User: The target is a PAC domain-containing protein from a Deltaproteobacteria bacterium: MTNANNDLNNLYLTTNIGIVFLDRQLCIRNFTPVIQKYFSLLNQDVGWPITHLARSFPYQNLMEDLEKVLKVFVPVKREVQLKDDRWCQLEIKTYKTTENHIEGAVLVLLDITEI

The starting binder is: MPLSAEELEKMFEEKKKEFEKALEEFRKNKSEKTREKVQSLLKELFKIAYEYWRNYPDGSELLLEAFKLFKEAANQ

Computed backbone of the complex, before any changes:
Amino acid sequence: MTNANNDLNNLYLTTNIGIVFLDRQLCIRNFTPVIQKYFSLLNQDVGWPITHLARSFPYQNLMEDLEKVLKVFVPVKREVQLKDDRWCQLEIKTYKTTENHIEGAVLVLLDITEI
Amino acid sequence: MPLSAEELEKMFEEKKKEFEKALEEFRKNKSEKTREKVQSLLKELFKIAYEYWRNYPDGSELLLEAFKLFKEAANQ
Repeated sequence: MTNANNDLNNLYLTTNIGIVFLDRQLCIRNFTPVIQKYFSLLNQDVGWPITHLARSFPYQNLMEDLEKVLKVFVPVKREVQLKDDRWCQLEIKTYKTTENHIEGAVLVLLDITEI
Repeated sequence: MPLSAEELEKMFEEKKKEFEKALEEFRKNKSEKTREKVQSLLKELFKIAYEYWRNYPDGSELLLEAFKLFKEAANQ
């Protein structure tokens, strides 16, 4: 049986995975440069809360979702329409270095306009 | 079908070795070509790490390693 799962092929073929690592206070720890297509994020924002950047993102519940993931540990997956007719998939999960220590959250954005 | 965790881990380790060689070549011969090679391999490392993260529990370890390699390249 040939694999016709276009979702996996589309995700695998996209070269642009935007990733932000946030600590438990939702301060920016690391990001891939691609994320700058979605947030006006600069290297000098490392160490500062994502609050203002999240407020300008065209998804009103972003801060709620981030806080919920850290409080309840339930992953979030959304599809968000950007203002230039692009669509992105937003995924948020906790991350930890050991099973007992949640270090913060990972936020991932992928362009899914061409599904 | 998604690749297994073991396959993704092996792919990541192989690509990491390629990245380390490419980074050393960039240090010796800083050029657009050697820079593009490092960037290309780093992009592939993040793709593998993301696939691992989305498909497997506690899958952040490859993402964390990819960020370490990214930081190393950025310091060159």

Reply: All structures and binding effects here are computed rather than measured, and may be mistaken.

User: The first step is K47Y/F70A. In the binder, Lys47 on helix 2 rests against target Ile17, and Phe70 on helix 3 against target Pro33. Does the binder become less sticky?

Reply: No, it is predicted to be equally sticky, so the start remains the working design. Tyr47 only grazes Ile17 and Ala70 has no lasting contact, suggesting that neither original contact is essential.

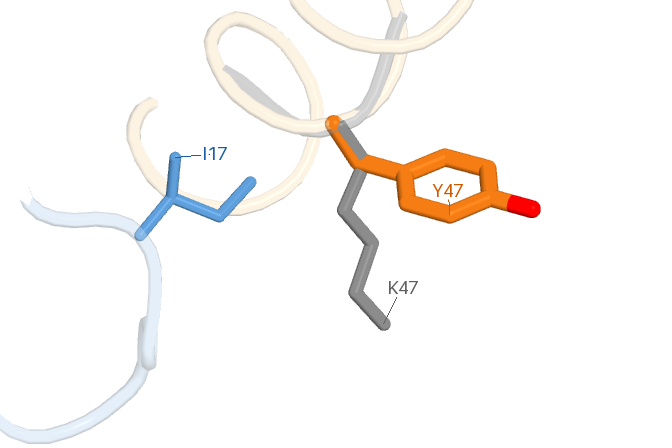
K47Y beside target Ile17, with the old side chain gray, the new one orange and target residues blue. Each close-up shows one of several predicted models, with close polar atoms joined by dashes; the text goes by what most predictions agree on, which may be fewer bonds.

User: In R54D/F67R, Arg54 on helix 2 starts near the like-charged target Lys77, and Phe67 on helix 3 lies against target Ile19, Phe21, Asn30, Phe31 and Thr32. Is the variant a stronger or weaker binder?

Reply: Far weaker in the prediction, with no reliable placement on the target. Putting charged arginine on that largely nonpolar patch is a plausible cause, though Asp54 may contribute.

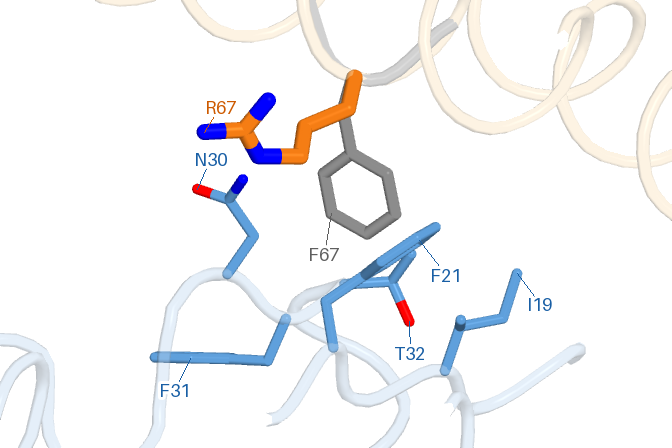
F67R laid onto the earlier pose, with target Ile19, Phe21, Asn30, Phe31 and Thr32.

User: M1E changes the binder's first residue, which has no stable target contact. Does it strengthen or weaken the complex?

Reply: Neither, as modelled. Glu1 also stays clear of the target, which probably explains the indifference.

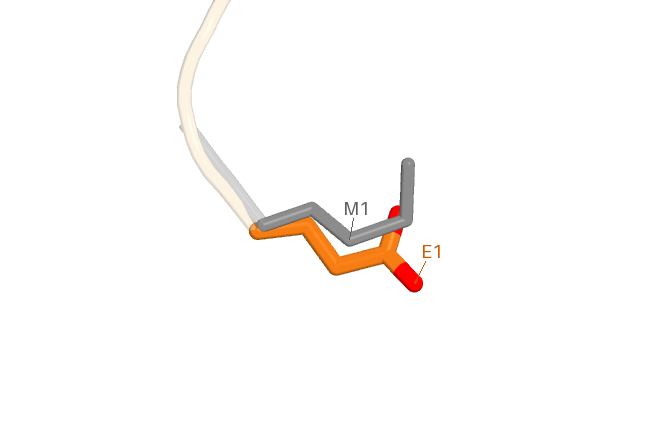
M1E, with no target residue close enough to draw.

User: Y50F/F67Y revisits Phe67 and changes Tyr50 on helix 2, which touches target Ile17, Val108 and Leu110 and hydrogen-bonds to Glu91. Does it favour binding or disfavour it?

Reply: Neither, the prediction suggests. Phe50 keeps the nonpolar contacts without the hydrogen bond, while Tyr67 leaves Ile19 and Thr32 and hydrogen-bonds to target Asn30. The binder shifts, reaching target Asn6, Leu8 and Leu11, so gains may offset losses. The working design stays.

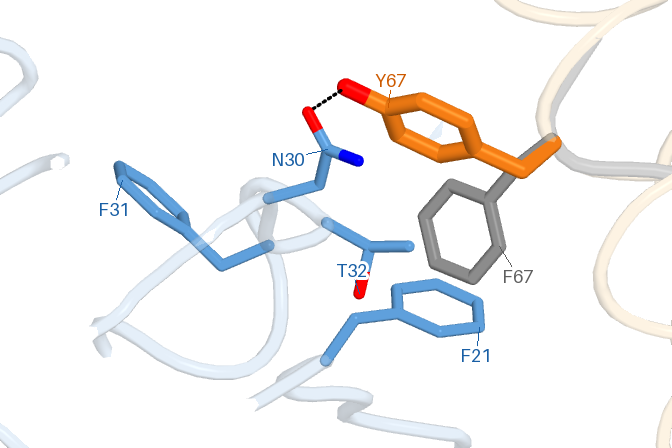
F67Y with target Phe21, Asn30, Phe31 and Thr32.

User: P2K/E51M changes binder Pro2 near the chain's start and Glu51 on helix 2, neither in steady contact. Does it strengthen the hold on the target?

Reply: No, predicted binding stays roughly where it was, presumably because neither replacement engages the target either.

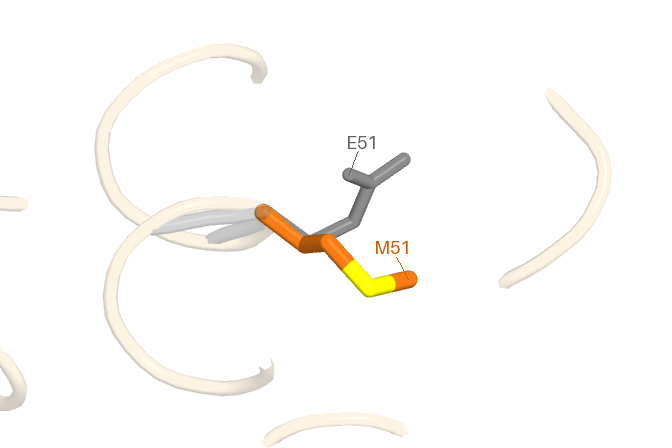
E51M, with no target residue near enough to show.

User: K47R/Y50K replaces two binder residues touching target Ile17, with Tyr50 also reaching Val108, Leu110 and Glu91. Does the binder become less sticky?

Reply: Yes, it is predicted to be less sticky, and its position becomes uncertain. Lysine probably suits those greasy side chains poorly compared with a ring, although Arg47's share is unknown.

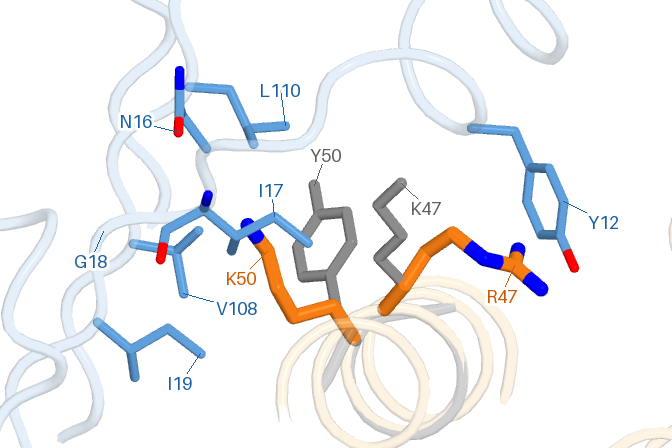
Y50K and K47R laid onto the earlier pose, with target residues including Ile17, Val108 and Leu110.

User: Y50F/R54K removes the hydroxyl that bonds to target Glu91 and swaps the positive side chain near target Lys77. Stronger or weaker?

Reply: Weaker, by prediction, with no dependable pose. Phe50 is tolerated alongside Tyr67, so the trouble may lie with Lys54 or this particular pairing. There are no trustworthy contacts to settle it.

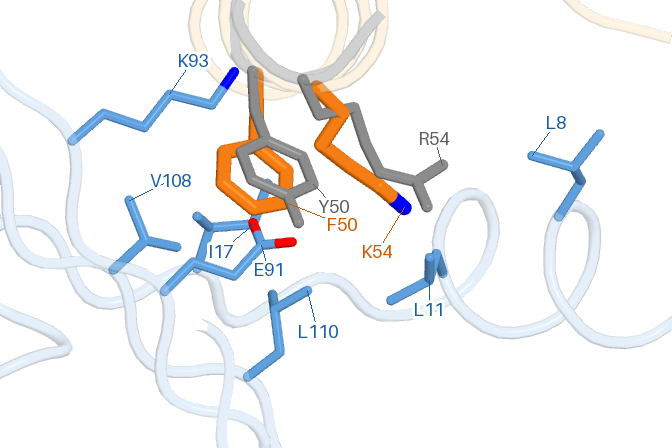
Y50F and R54K laid onto the earlier pose, with target residues including Ile17, Glu91 and Val108.

User: Now E51M comes alone, replacing the glutamate that has no steady partner. Does it strengthen or weaken the complex?

Reply: It is predicted to do neither. Met51 reaches target Leu11 this time, but binder Lys43 loses target Thr15, perhaps an even trade. The start is still the working design.

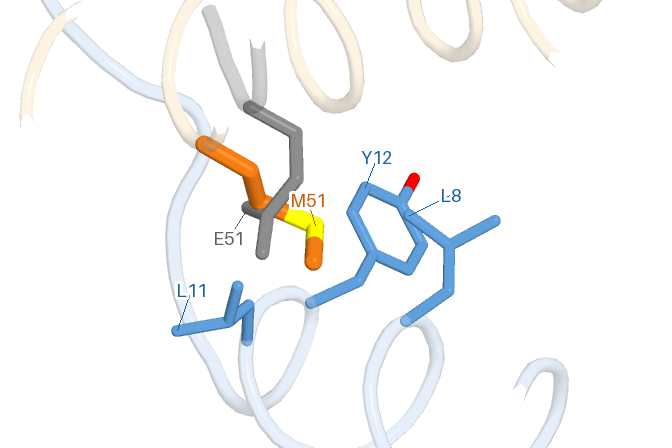
E51M with target Leu8, Leu11 and Tyr12.

User: In W53F/A74Q, Trp53 on helix 2 lies against target Glu91, Lys93, Val106 and Val108, with a backbone hydrogen bond to Lys93. Ala74 on helix 3 has no regular contact. Is binding favoured or disfavoured?

Reply: Favoured, in the prediction, and this becomes the working design. Phe53 keeps those contacts except Val106, while Gln74 brushes target Leu8 and Asn9. The binder shifts: its Phe46 gains target Leu13, and its Ser60 hydrogen-bonds to the backbone of target Thr94. Meanwhile, binder Tyr50, Leu63 and Phe67 let go of target Glu91, Phe21 and Ile19, respectively. The smaller ring may allow better seating, but neither edit can be credited alone.

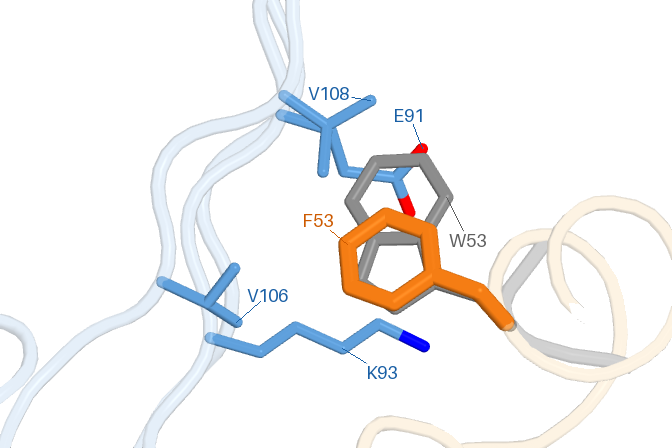
W53F with target Glu91, Lys93, Val106 and Val108.

User: For Q39R/R54L, Gln39 on helix 2 touches target Leu11 and hydrogen-bonds to the backbone of Tyr12, while binder Arg54 now skims target Glu91. Does the hold strengthen?

Reply: No, predicted binding gets weaker. Arg39 keeps Leu11 but lacks the hydrogen bond, Leu54 only brushes target Gln89, Glu91 and Lys93, and binder Leu64 loses target Tyr95. The missing bond may matter, as may placing leucine among polar groups.

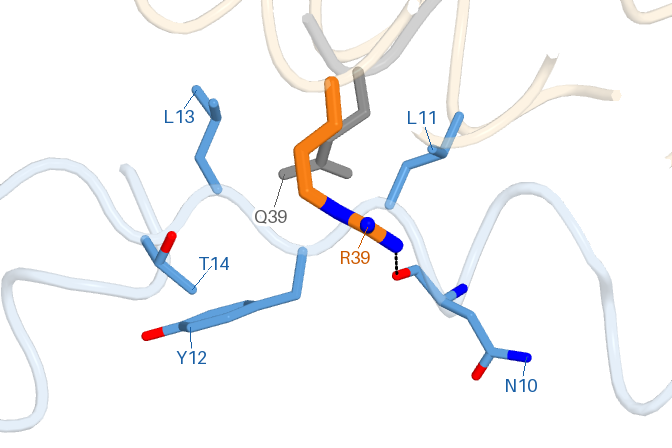
Q39R with target Asn10, Leu11, Tyr12, Leu13 and Thr14.

User: G59K changes a glycine in the loop before helix 3, in faint contact with target Lys93. Does the binder become less sticky?

Reply: Yes, less sticky as modelled. Lys59 finds no steady partner, and binder Ser60 loses its bond to target Thr94, although binder Tyr50 regains target Glu91 and Gln74 meets target Tyr12. The turn may need glycine's flexibility, or the added charge may be unwelcome near Lys93.

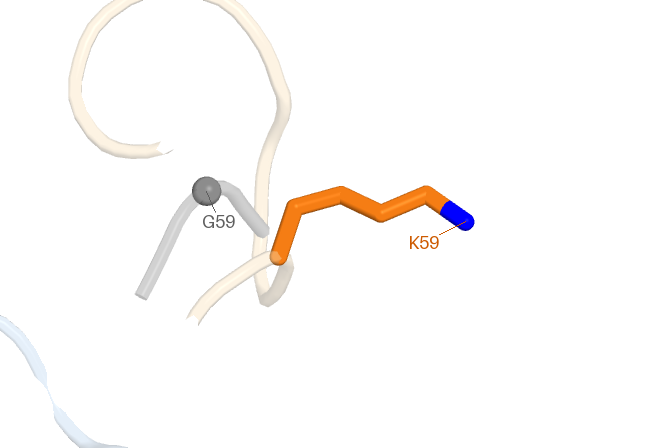
G59K, with no target residue within drawing range.

User: F53A/R54Y replaces the ring on target Glu91, Lys93 and Val108, and the arginine skimming Glu91. Is this binder stronger or weaker?

Reply: It is predicted to be weaker, with no settled pose. Alanine probably leaves a gap where the ring covered the target's strands, though Tyr54 could also interfere.

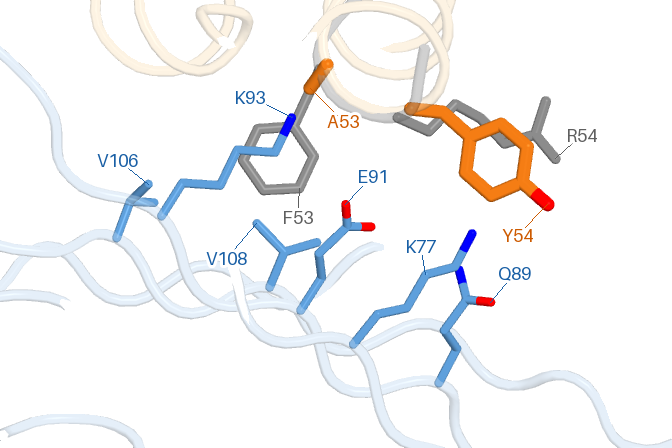
F53A and R54Y laid onto the earlier pose, with target residues including Glu91, Lys93 and Val108.

User: F67M changes the ring that now touches target Phe21, Asn30, Phe31 and Thr32. Does it strengthen or weaken the complex?

Reply: It strengthens the predicted complex and joins the working design. Met67 touches the same residues, so the contacts alone don't explain the gain. A flexible nonpolar chain may fit this surface more closely than a rigid ring.

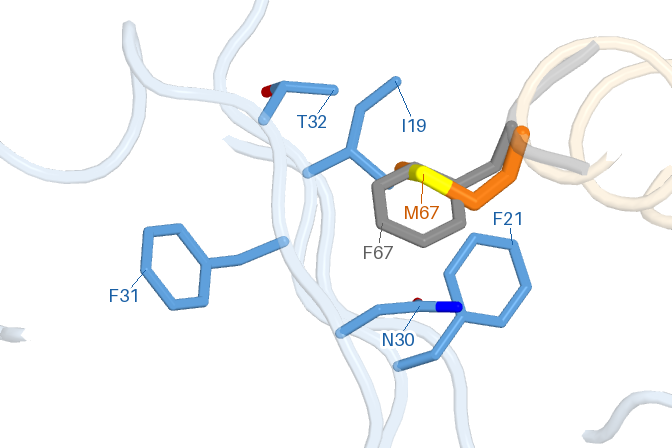
F67M with target Ile19, Phe21, Asn30, Phe31 and Thr32.

User: L64K replaces a helix 3 leucine resting on target Phe21 and Tyr95. Does it favour binding?

Reply: It seems neutral in the prediction and is not kept. Lys64 retains both contacts, hydrogen-bonds to the backbone of target Lys96 and forms a salt bridge with Glu103. The cost of taking these polar groups out of water may cancel the benefit.

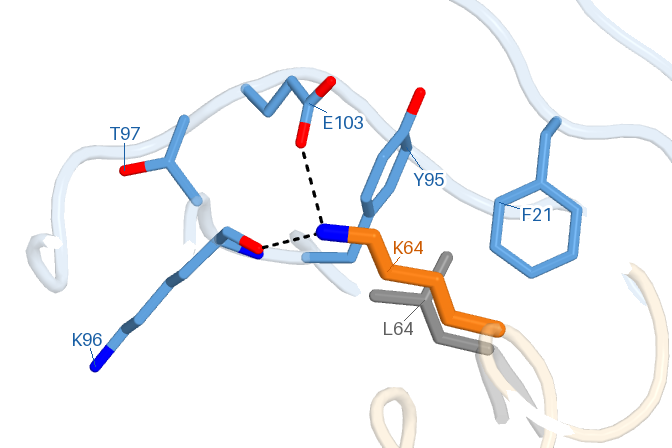
L64K with target Phe21, Tyr95, Lys96, Thr97 and Glu103.

User: K30M/L64K pairs that edit with one at binder Lys30, a loop residue that just reaches target Asn6. Does the hold strengthen?

Reply: Yes, predicted binding strengthens, and both edits enter the working design. Met30 settles against target Leu8, and Lys64 makes the same polar bonds, keeping Phe21 but not Tyr95. Binder Val38, Gln39 and Phe46 gain target Leu11, Tyr12 and Thr15, respectively, while binder Phe26 loses target Asp7, Lys43 its hydrogen bond to Thr14, and Lys47 its contact with Thr15. Since L64K alone is neutral, Met30's nonpolar contact probably makes the difference, perhaps with help from Lys64.

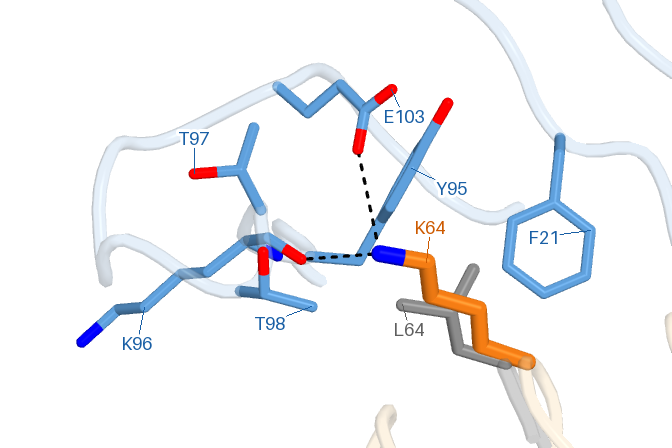
L64K with target residues including Phe21, Lys96 and Glu103.

User: On this working design, G59K again replaces the loop glycine grazing target Lys93. Does the binder become less sticky?

Reply: Yes, far less sticky in the prediction. Lys59 again has no stable partner, and binder Leu63 loses target Ile19. A disturbed turn or charge repulsion would fit both results.

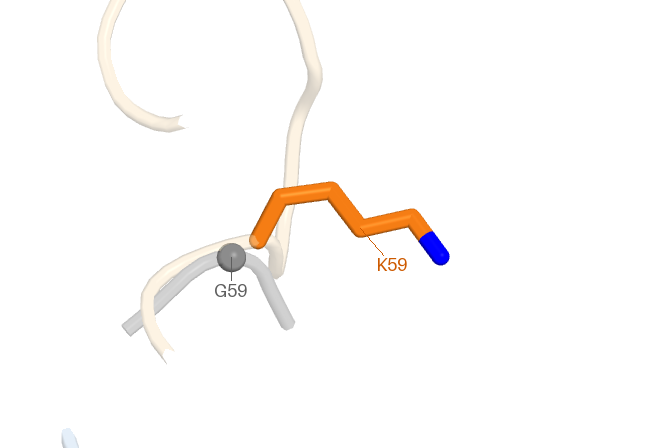
G59K, with no target residue close enough to appear.

User: Which design is best overall?

Reply: The one carrying K30M/W53F/L64K/F67M/A74Q, which is predicted to bind far better than the start, with a confidently modelled interface: MPLSAEELEKMFEEKKKEFEKALEEFRKNMSEKTREKVQSLLKELFKIAYEYFRNYPDGSELLKEAMKLFKEAQNQ

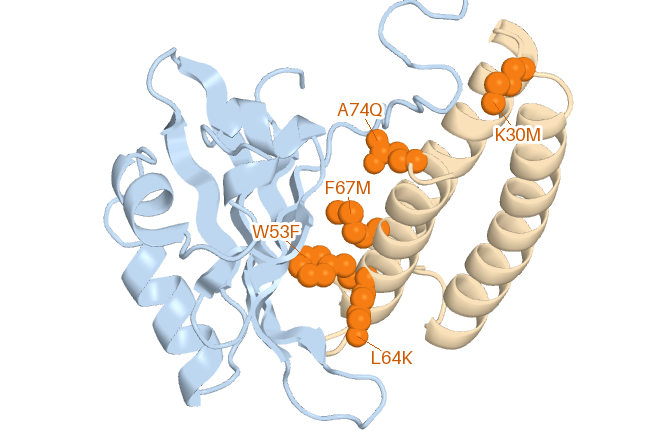
The final complex, with the target pale blue, the binder pale orange and the changed side chains as orange spheres.

User: What does this target want from a binder?

Reply: The predictions favour nonpolar cover over its strands. That means rings at binder positions 46, 50 and 53, spanning target Ile17, Ile19, Val108 and Leu110, and methionine at 67 against target Phe21 and Phe31. The target's loop around Leu8, Leu11 and Leu13 also takes nonpolar partners: binder Phe26, Met30, Val38 and Leu42.

Polar side chains suit the edges, where binder Gln39, Ser60 and Lys64 bond to the target's backbone, though extra bonds alone need not improve predicted binding.

The predictions argue most directly against lysine in place of binder Gly59. Paired edits also suggest avoiding positive charge at 50 or 67 and alanine at 53. Every variant that replaces Arg54 fares worse, but each carries another edit, so keeping it is only a precaution.